Sequence changes in a minibinder against a bacterial Ryr domain protein

The target was a bacterial ryanodine receptor Ryr domain-containing protein.

Target sequence: MDKEILEKLAERVHIRWMEKRLGEGWTFGPQRSDDEKEHPCLVPYEELTEIEKEYDRATARETLEVLDELGYDLVKRIDDKNR

Starting minibinder: QDEAEEFFREFAEENADLFEPALEKAAENFGFDNPREVLENLSFIFEFETSNGDSLGVFYLSDPDGRSTLIFIYEYNPDTGDFRVYVSFFDFDD

Predicted complex (target, then binder):
């Protein structure tokens, strides 16, 4: 299946979330604090728990579902052979 | 990217009635007092170009603690100026 593609999209979702939070002055903290602008998920994707990663995967999956409903397909470009 | 956000924001302000239920639901889930704050907190995550030259952009708001994701996808046709938006709210509960 597209598990590799889904995982890459999920990681991109997380990276963009982090970029926005960091740009707004958030930093890592072991507990979420809106007053201190600290969030425990401000770590690399691979350091997230599986439950946290599943949120990103669900977002990526929904994105792909909406694209399909709008009539779009993702097509992998076909490279020349490995010659 | 800033241009995509400006197009989206202008469209959303002009057509807020179309989004109001999703904005209100997201504001409640993510703790905003004003549904319009949802629009200001969206993150741009994906950009696609279609075979006919339209631009697709994906914005979202997600909070792992809240177990919810709001997704906006826009489609912009630069030849006609048409701007269409799809919104989806996904609540990930066990």

All structures and binding outcomes described here were computed, and none was measured.

The first mutant, E40Q, was predicted to impair binding. Neither side chain at this position in the binder's second helix contacted the target steadily. Elsewhere, contacts with target T59 and T63 were lost, so any effect was probably indirect.

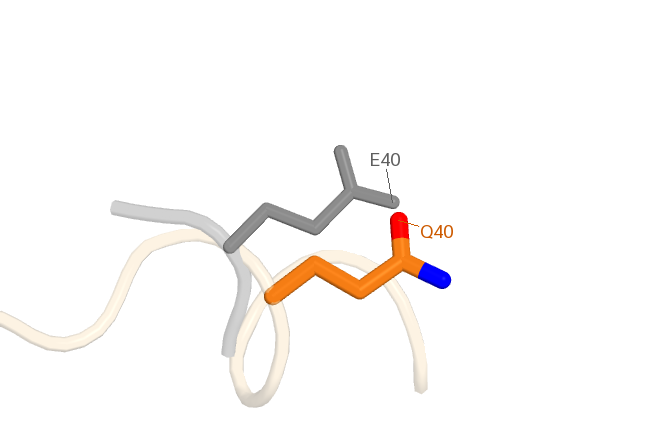
E40Q, with no target residue near enough to draw; close-ups show old side chains in gray, new ones in orange and target residues in blue. Throughout, dashed lines are the polar contacts of just the one model drawn; a bond that most other predictions lack is treated as absent in the text.

With I45L, S51E, Y60F and G66E, predicted affinity increased. In the first strand, I45 had lain against target R16, whereas L45 reached L9, R12 and V13. F60, in the second strand, gave up the tyrosine's backbone hydrogen bonds and rested on target V13 and R16. Both loop glutamates stayed off the interface. Better nonpolar packing may have helped, although no change was isolated. This became the best design so far.

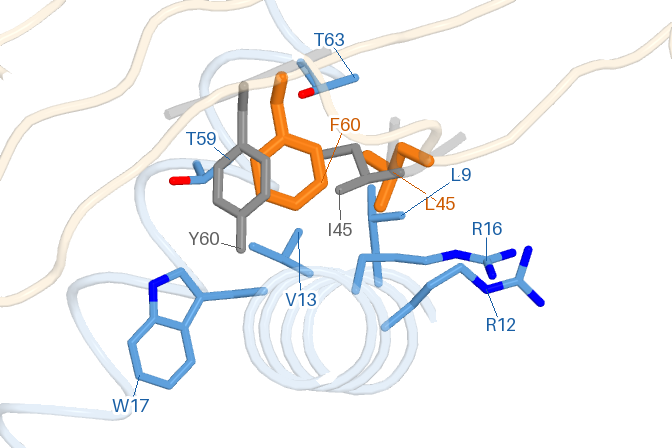
Y60F and I45L with target L9, R12, V13, R16, W17, T59 and T63.

L45F with L56M was predicted to be neutral and was not kept. F45 retained the leucine's partners, adding target T63 and a backbone hydrogen bond to R16. M56 held target Y72 but lost L67. Both positions appeared to tolerate another hydrophobic residue.

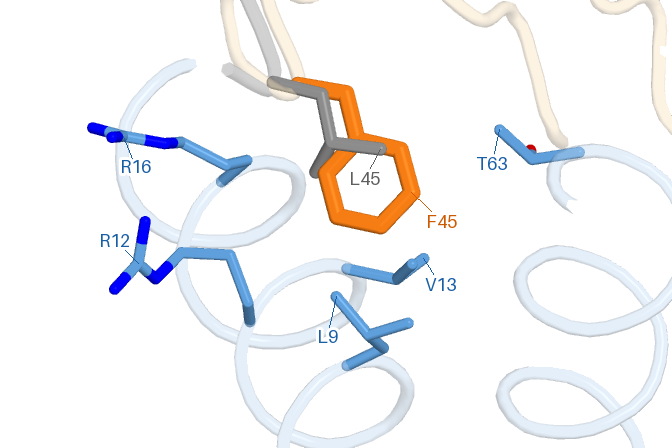
L45F with target L9, R12, V13, R16 and T63.

The modelled interface deteriorated with F44L, L45Q, F46Y and F92H. L44 lost a backbone hydrogen bond to target R16, and Q45 lost contact with L9. Q45, Y46 and H92 formed hydrogen bonds to target R12, L9 and T59, respectively, but these may not have repaid the cost of burying polar groups.

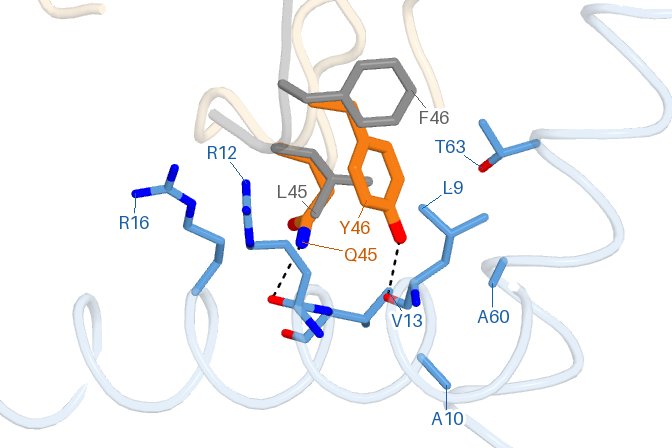
F46Y and L45Q with target residues including L9, R12, V13, R16 and T63.

The mutant carrying L45T, L56N, S62A and I73V was far inferior by the score. T45 lost the leucine's packing against target L9, R12 and V13, N56 left L67 and only grazed Y72, and V73 no longer reached L67. A62 made little contact. Shrinking the hydrophobic surface at several sites was a plausible cause.

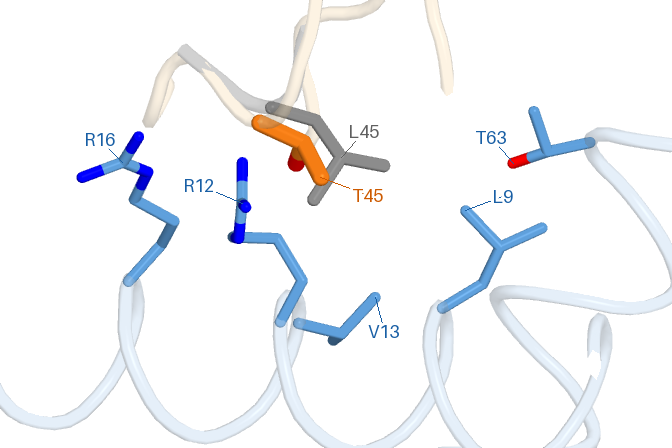
L45T with target L9, R12, V13, R16 and T63.

S43I, T50S, E66G and F92W left predicted affinity essentially unchanged and were not retained. I43 settled against target R16, W17 and K20, where serine had made little contact, but binder N41 lost its hydrogen bond to K20. S50 and W92 kept their predecessors' partners, and position 66 remained out of contact.

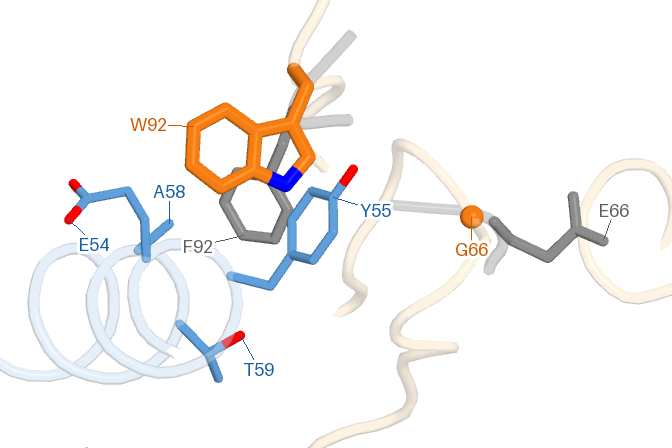
F92W and E66G with target E54, Y55, A58 and T59.

S43I, L56V and F90I together were predicted to improve binding and were carried forward. I43 again covered target R16, W17 and K20, a surface whose ring and long aliphatic stems suit a nonpolar partner. V56 kept target Y72, while binder F48 took over L67. In the fourth strand, I90 retained target E62 but lost A58. The individual contributions were unresolved.

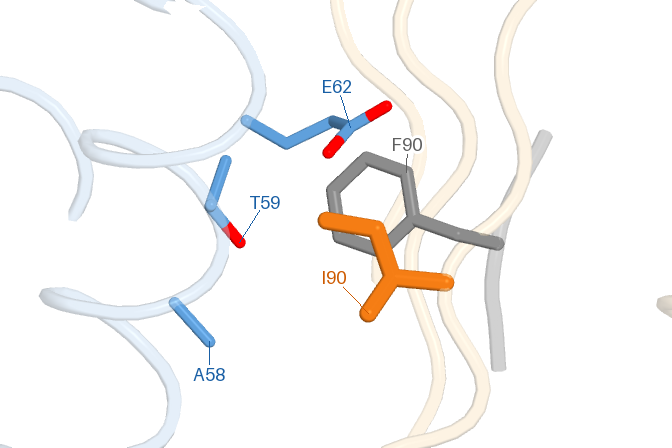
F90I with target A58, T59 and E62.

V58S alone was predicted to be beneficial and joined the best design so far. Valine in the second strand had pressed against target T63, which serine only brushed. Hydrogen bonds returned from binder N41 to target K20 and from binder T69 to target T59, suggesting that the smaller residue let the sheet seat better.

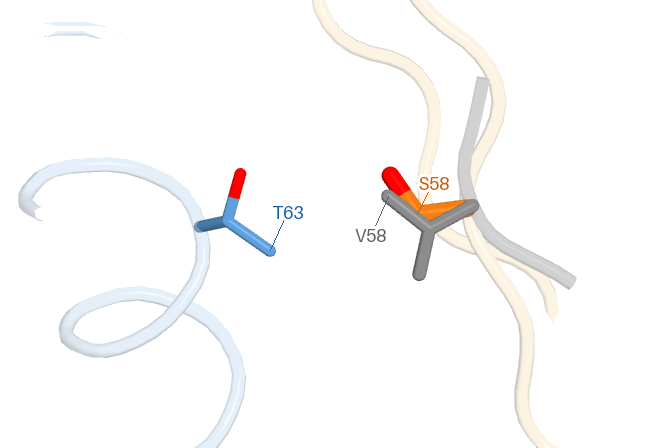
V58S with target T63.

Predicted affinity decreased with L18V, F44Y and F60Y. Position 18 lay off the interface, and Y44 gained contact with target R16. Y60 restored hydrogen bonds to the backbone of target V13 and W17, while binder N41 lost its bond to K20. The result agreed with the earlier gain on removing the hydroxyl at position 60, without proving it responsible.

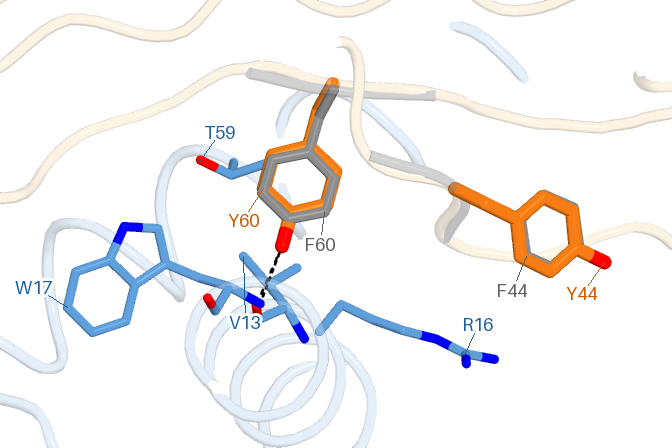
F60Y and F44Y with target V13, R16, W17 and T59.

F46A with F92E was predicted to be deleterious. A46 lost the ring's contact with target T63, and E92 lost Y55 and scarcely reached A58. Removing two aromatic rings probably left these surfaces poorly covered.

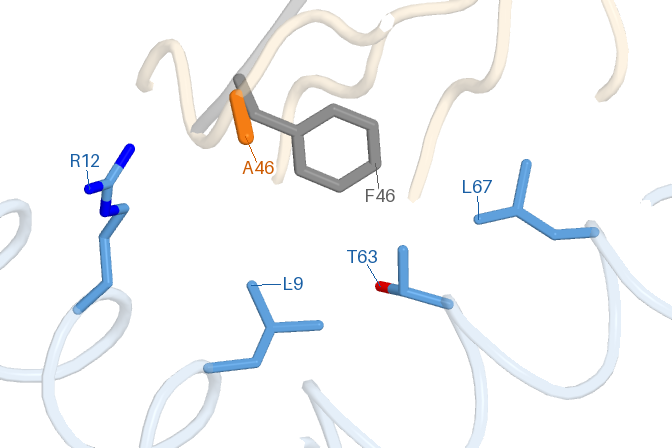
F46A with target L9, R12, T63 and L67.

The modelled interface improved with T69R and N77D, both in the third strand, and both were kept. T69 had hydrogen-bonded to target T59, whereas R69 only skimmed Y55 and T59. Position 77 made no steady contact before or after. Binder L45 gained a backbone hydrogen bond to target R12, but the local contacts did not explain the improvement.

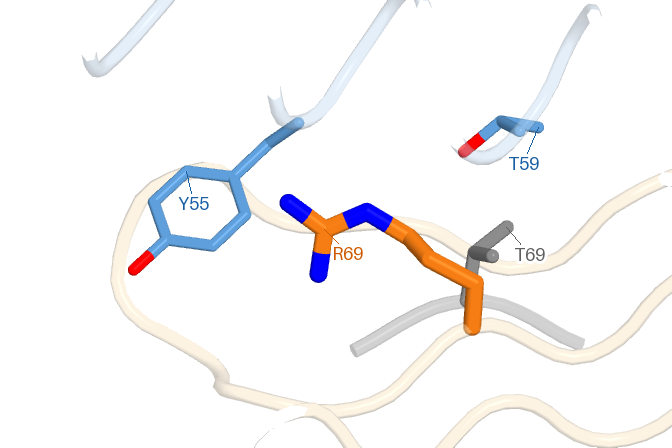
T69R with target Y55 and T59.

E47D, T50S and S68M were predicted to impair binding severely. Positions 47 and 68 did not engage the target in either form, and S50 made closer contact with target Y72. The backbone bond from binder L45 to target R12 disappeared, possibly because aspartate, a poor strand former, disturbed the first strand.

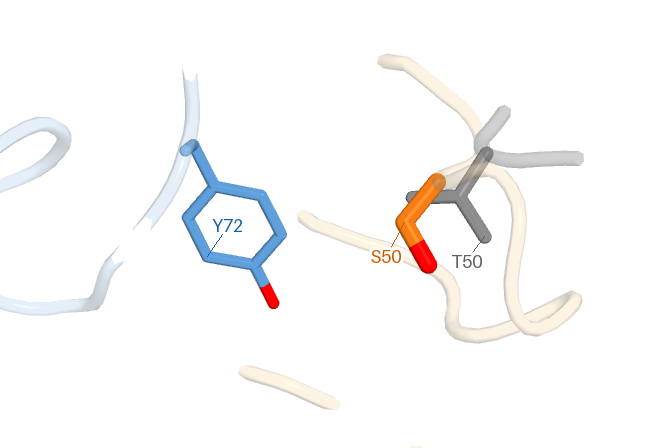
T50S with target Y72.

For E47D, S62V and F92H, predicted affinity decreased sharply. D47 remained out of contact, loop residue V62 gained target W17, and H92 kept Y55 but lost A58. Binder I43 left W17, and F44 and L45 lost their backbone bonds to target R16, again pointing to a disturbed first strand.

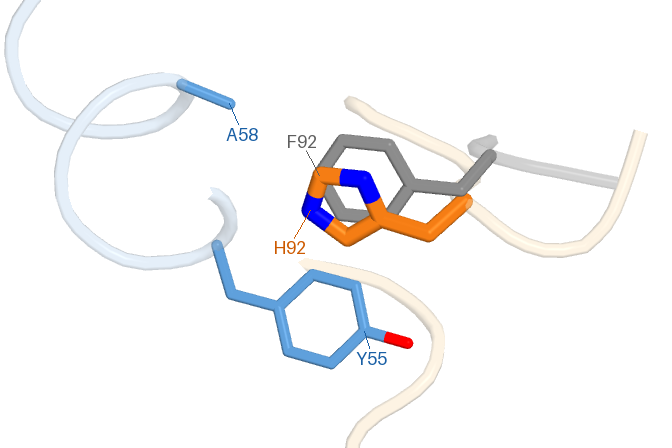
F92H with target Y55 and A58.

The combination of F44W, F46H, D65T and F92W was inferior by the score. W44 added contact with target R16, but H46 exchanged L9 and T63 for R12, and W92 lost steady contact. In the loop, T65 hydrogen-bonded to target R32 but lacked the aspartate's salt bridge and its bond to H39. Any of these losses could have contributed.

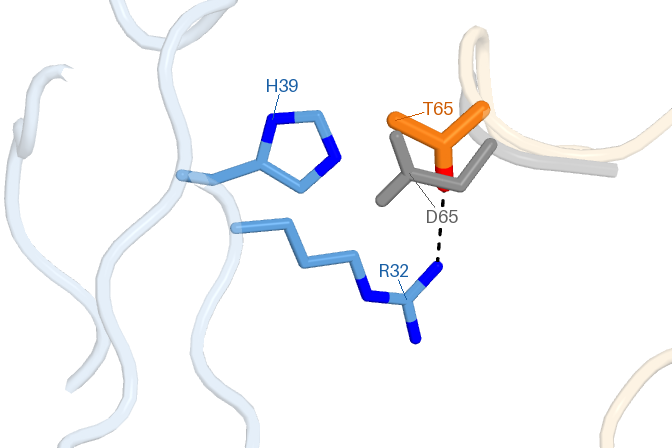
D65T with target R32 and H39.

With F60R, D65E, S88N and F92Y, the modelled interface deteriorated greatly. R60 left target V13 and R16 for T59, and E65 lost the R32 salt bridge despite keeping its charge, suggesting that length mattered. N88 preserved a hydrogen bond to target E62 and Y92 added one to T59, but binder L45 withdrew from target L9 and R12.

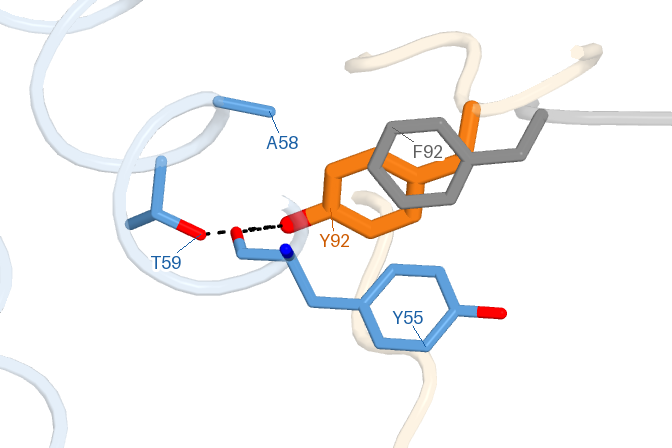
F92Y with target Y55, A58 and T59.

K25E alone was predicted to be strongly deleterious. Neither residue at this site in the binder's first helix touched the target steadily. Binder P64 and D65 lost packing against target H39 and R32, which hardly explained so large an effect. The charge reversal may have affected the binder's fold or its electrostatic match to the target.

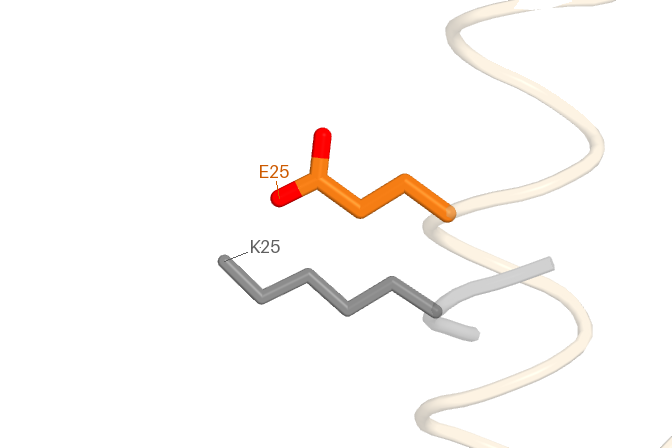
K25E, with no target residue near enough to draw.

E47D, S62V and S68M were predicted to impair binding. D47 and M68 made no steady contact. V62 again gained target W17 as binder I43 lost it, and the backbone bonds from binder F44 and L45 to target R16 broke. Every mutant containing E47D had lost first-strand hydrogen bonds, although that change was never tested alone.

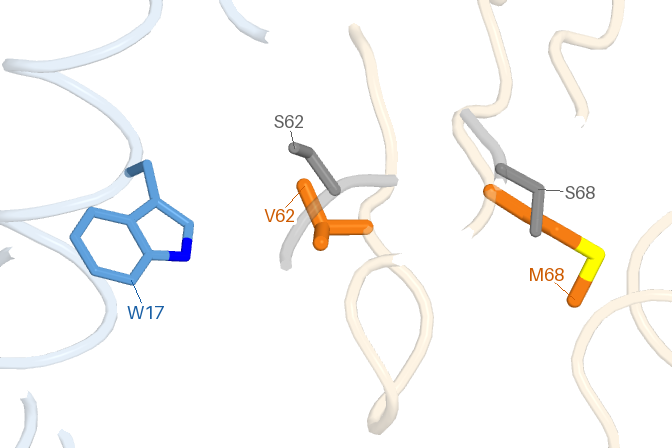
S62V and S68M with target W17.

Predicted affinity decreased greatly with L45Q, F46N, S62Y and E75Q. Q45 lost target L9 and R12, and N46 lost L9 and T63. Y62 reached target V13 and W17 and hydrogen-bonded to D56, while Q75 kept the glutamate's contacts with Y72. The new loop contacts apparently could not offset the loss of hydrophobic cover.

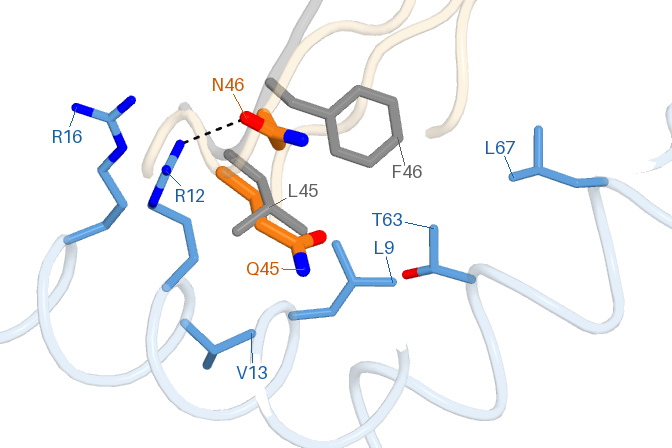
L45Q and F46N with target L9, R12, V13, R16, T63 and L67.

The best design overall was the eleventh mutant, which had accumulated S43I, I45L, S51E, L56V, V58S, Y60F, G66E, T69R, N77D and F90I. It was far superior to the start by the score, and its interface was predicted with confidence.

Final design: QDEAEEFFREFAEENADLFEPALEKAAENFGFDNPREVLENLIFLFEFETENGDSVGSFFLSDPDERSRLIFIYEYDPDTGDFRVYVSFIDFDD

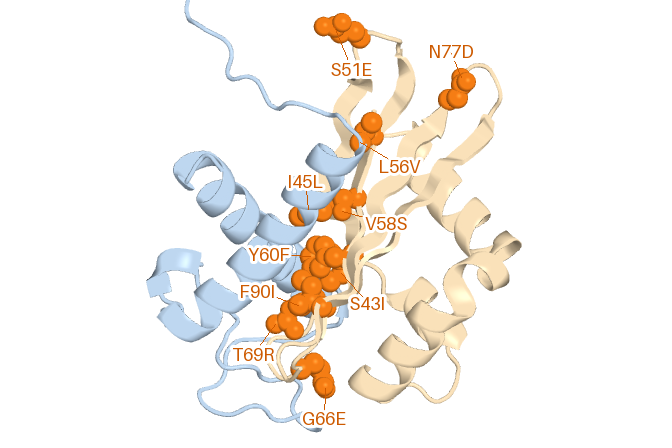
The final complex, with the target in pale blue, the binder in pale orange and side chains that differ from the start as orange spheres.

The predictions favored a largely hydrophobic sheet laid across the target's helices. Binder I43, L45, F46 and F60 covered target L9, R12, V13, R16, W17, K20 and T63, with first-strand backbone hydrogen bonds to R12 and R16. Binder I73 met target V66 and L67, a nonpolar residue at position 56 met Y72, and F92 lay against Y55 and A58. Position 58 did better with a small serine than with valine. Polar contacts completed the interface: binder D63 and D65 formed salt bridges to target R32, and binder N41, E75 and S88 hydrogen-bonded to target K20, Y72 and E62, respectively.

The predictions disfavored reversing the charge of binder K25 and, less strongly, E40Q. On the weaker evidence of combined changes, they also argued against polar residues at binder positions 45, 56 and 60, against replacing F46 or D65, and against E47D. Added hydrogen bonds did not rescue mutants that gave up hydrophobic packing.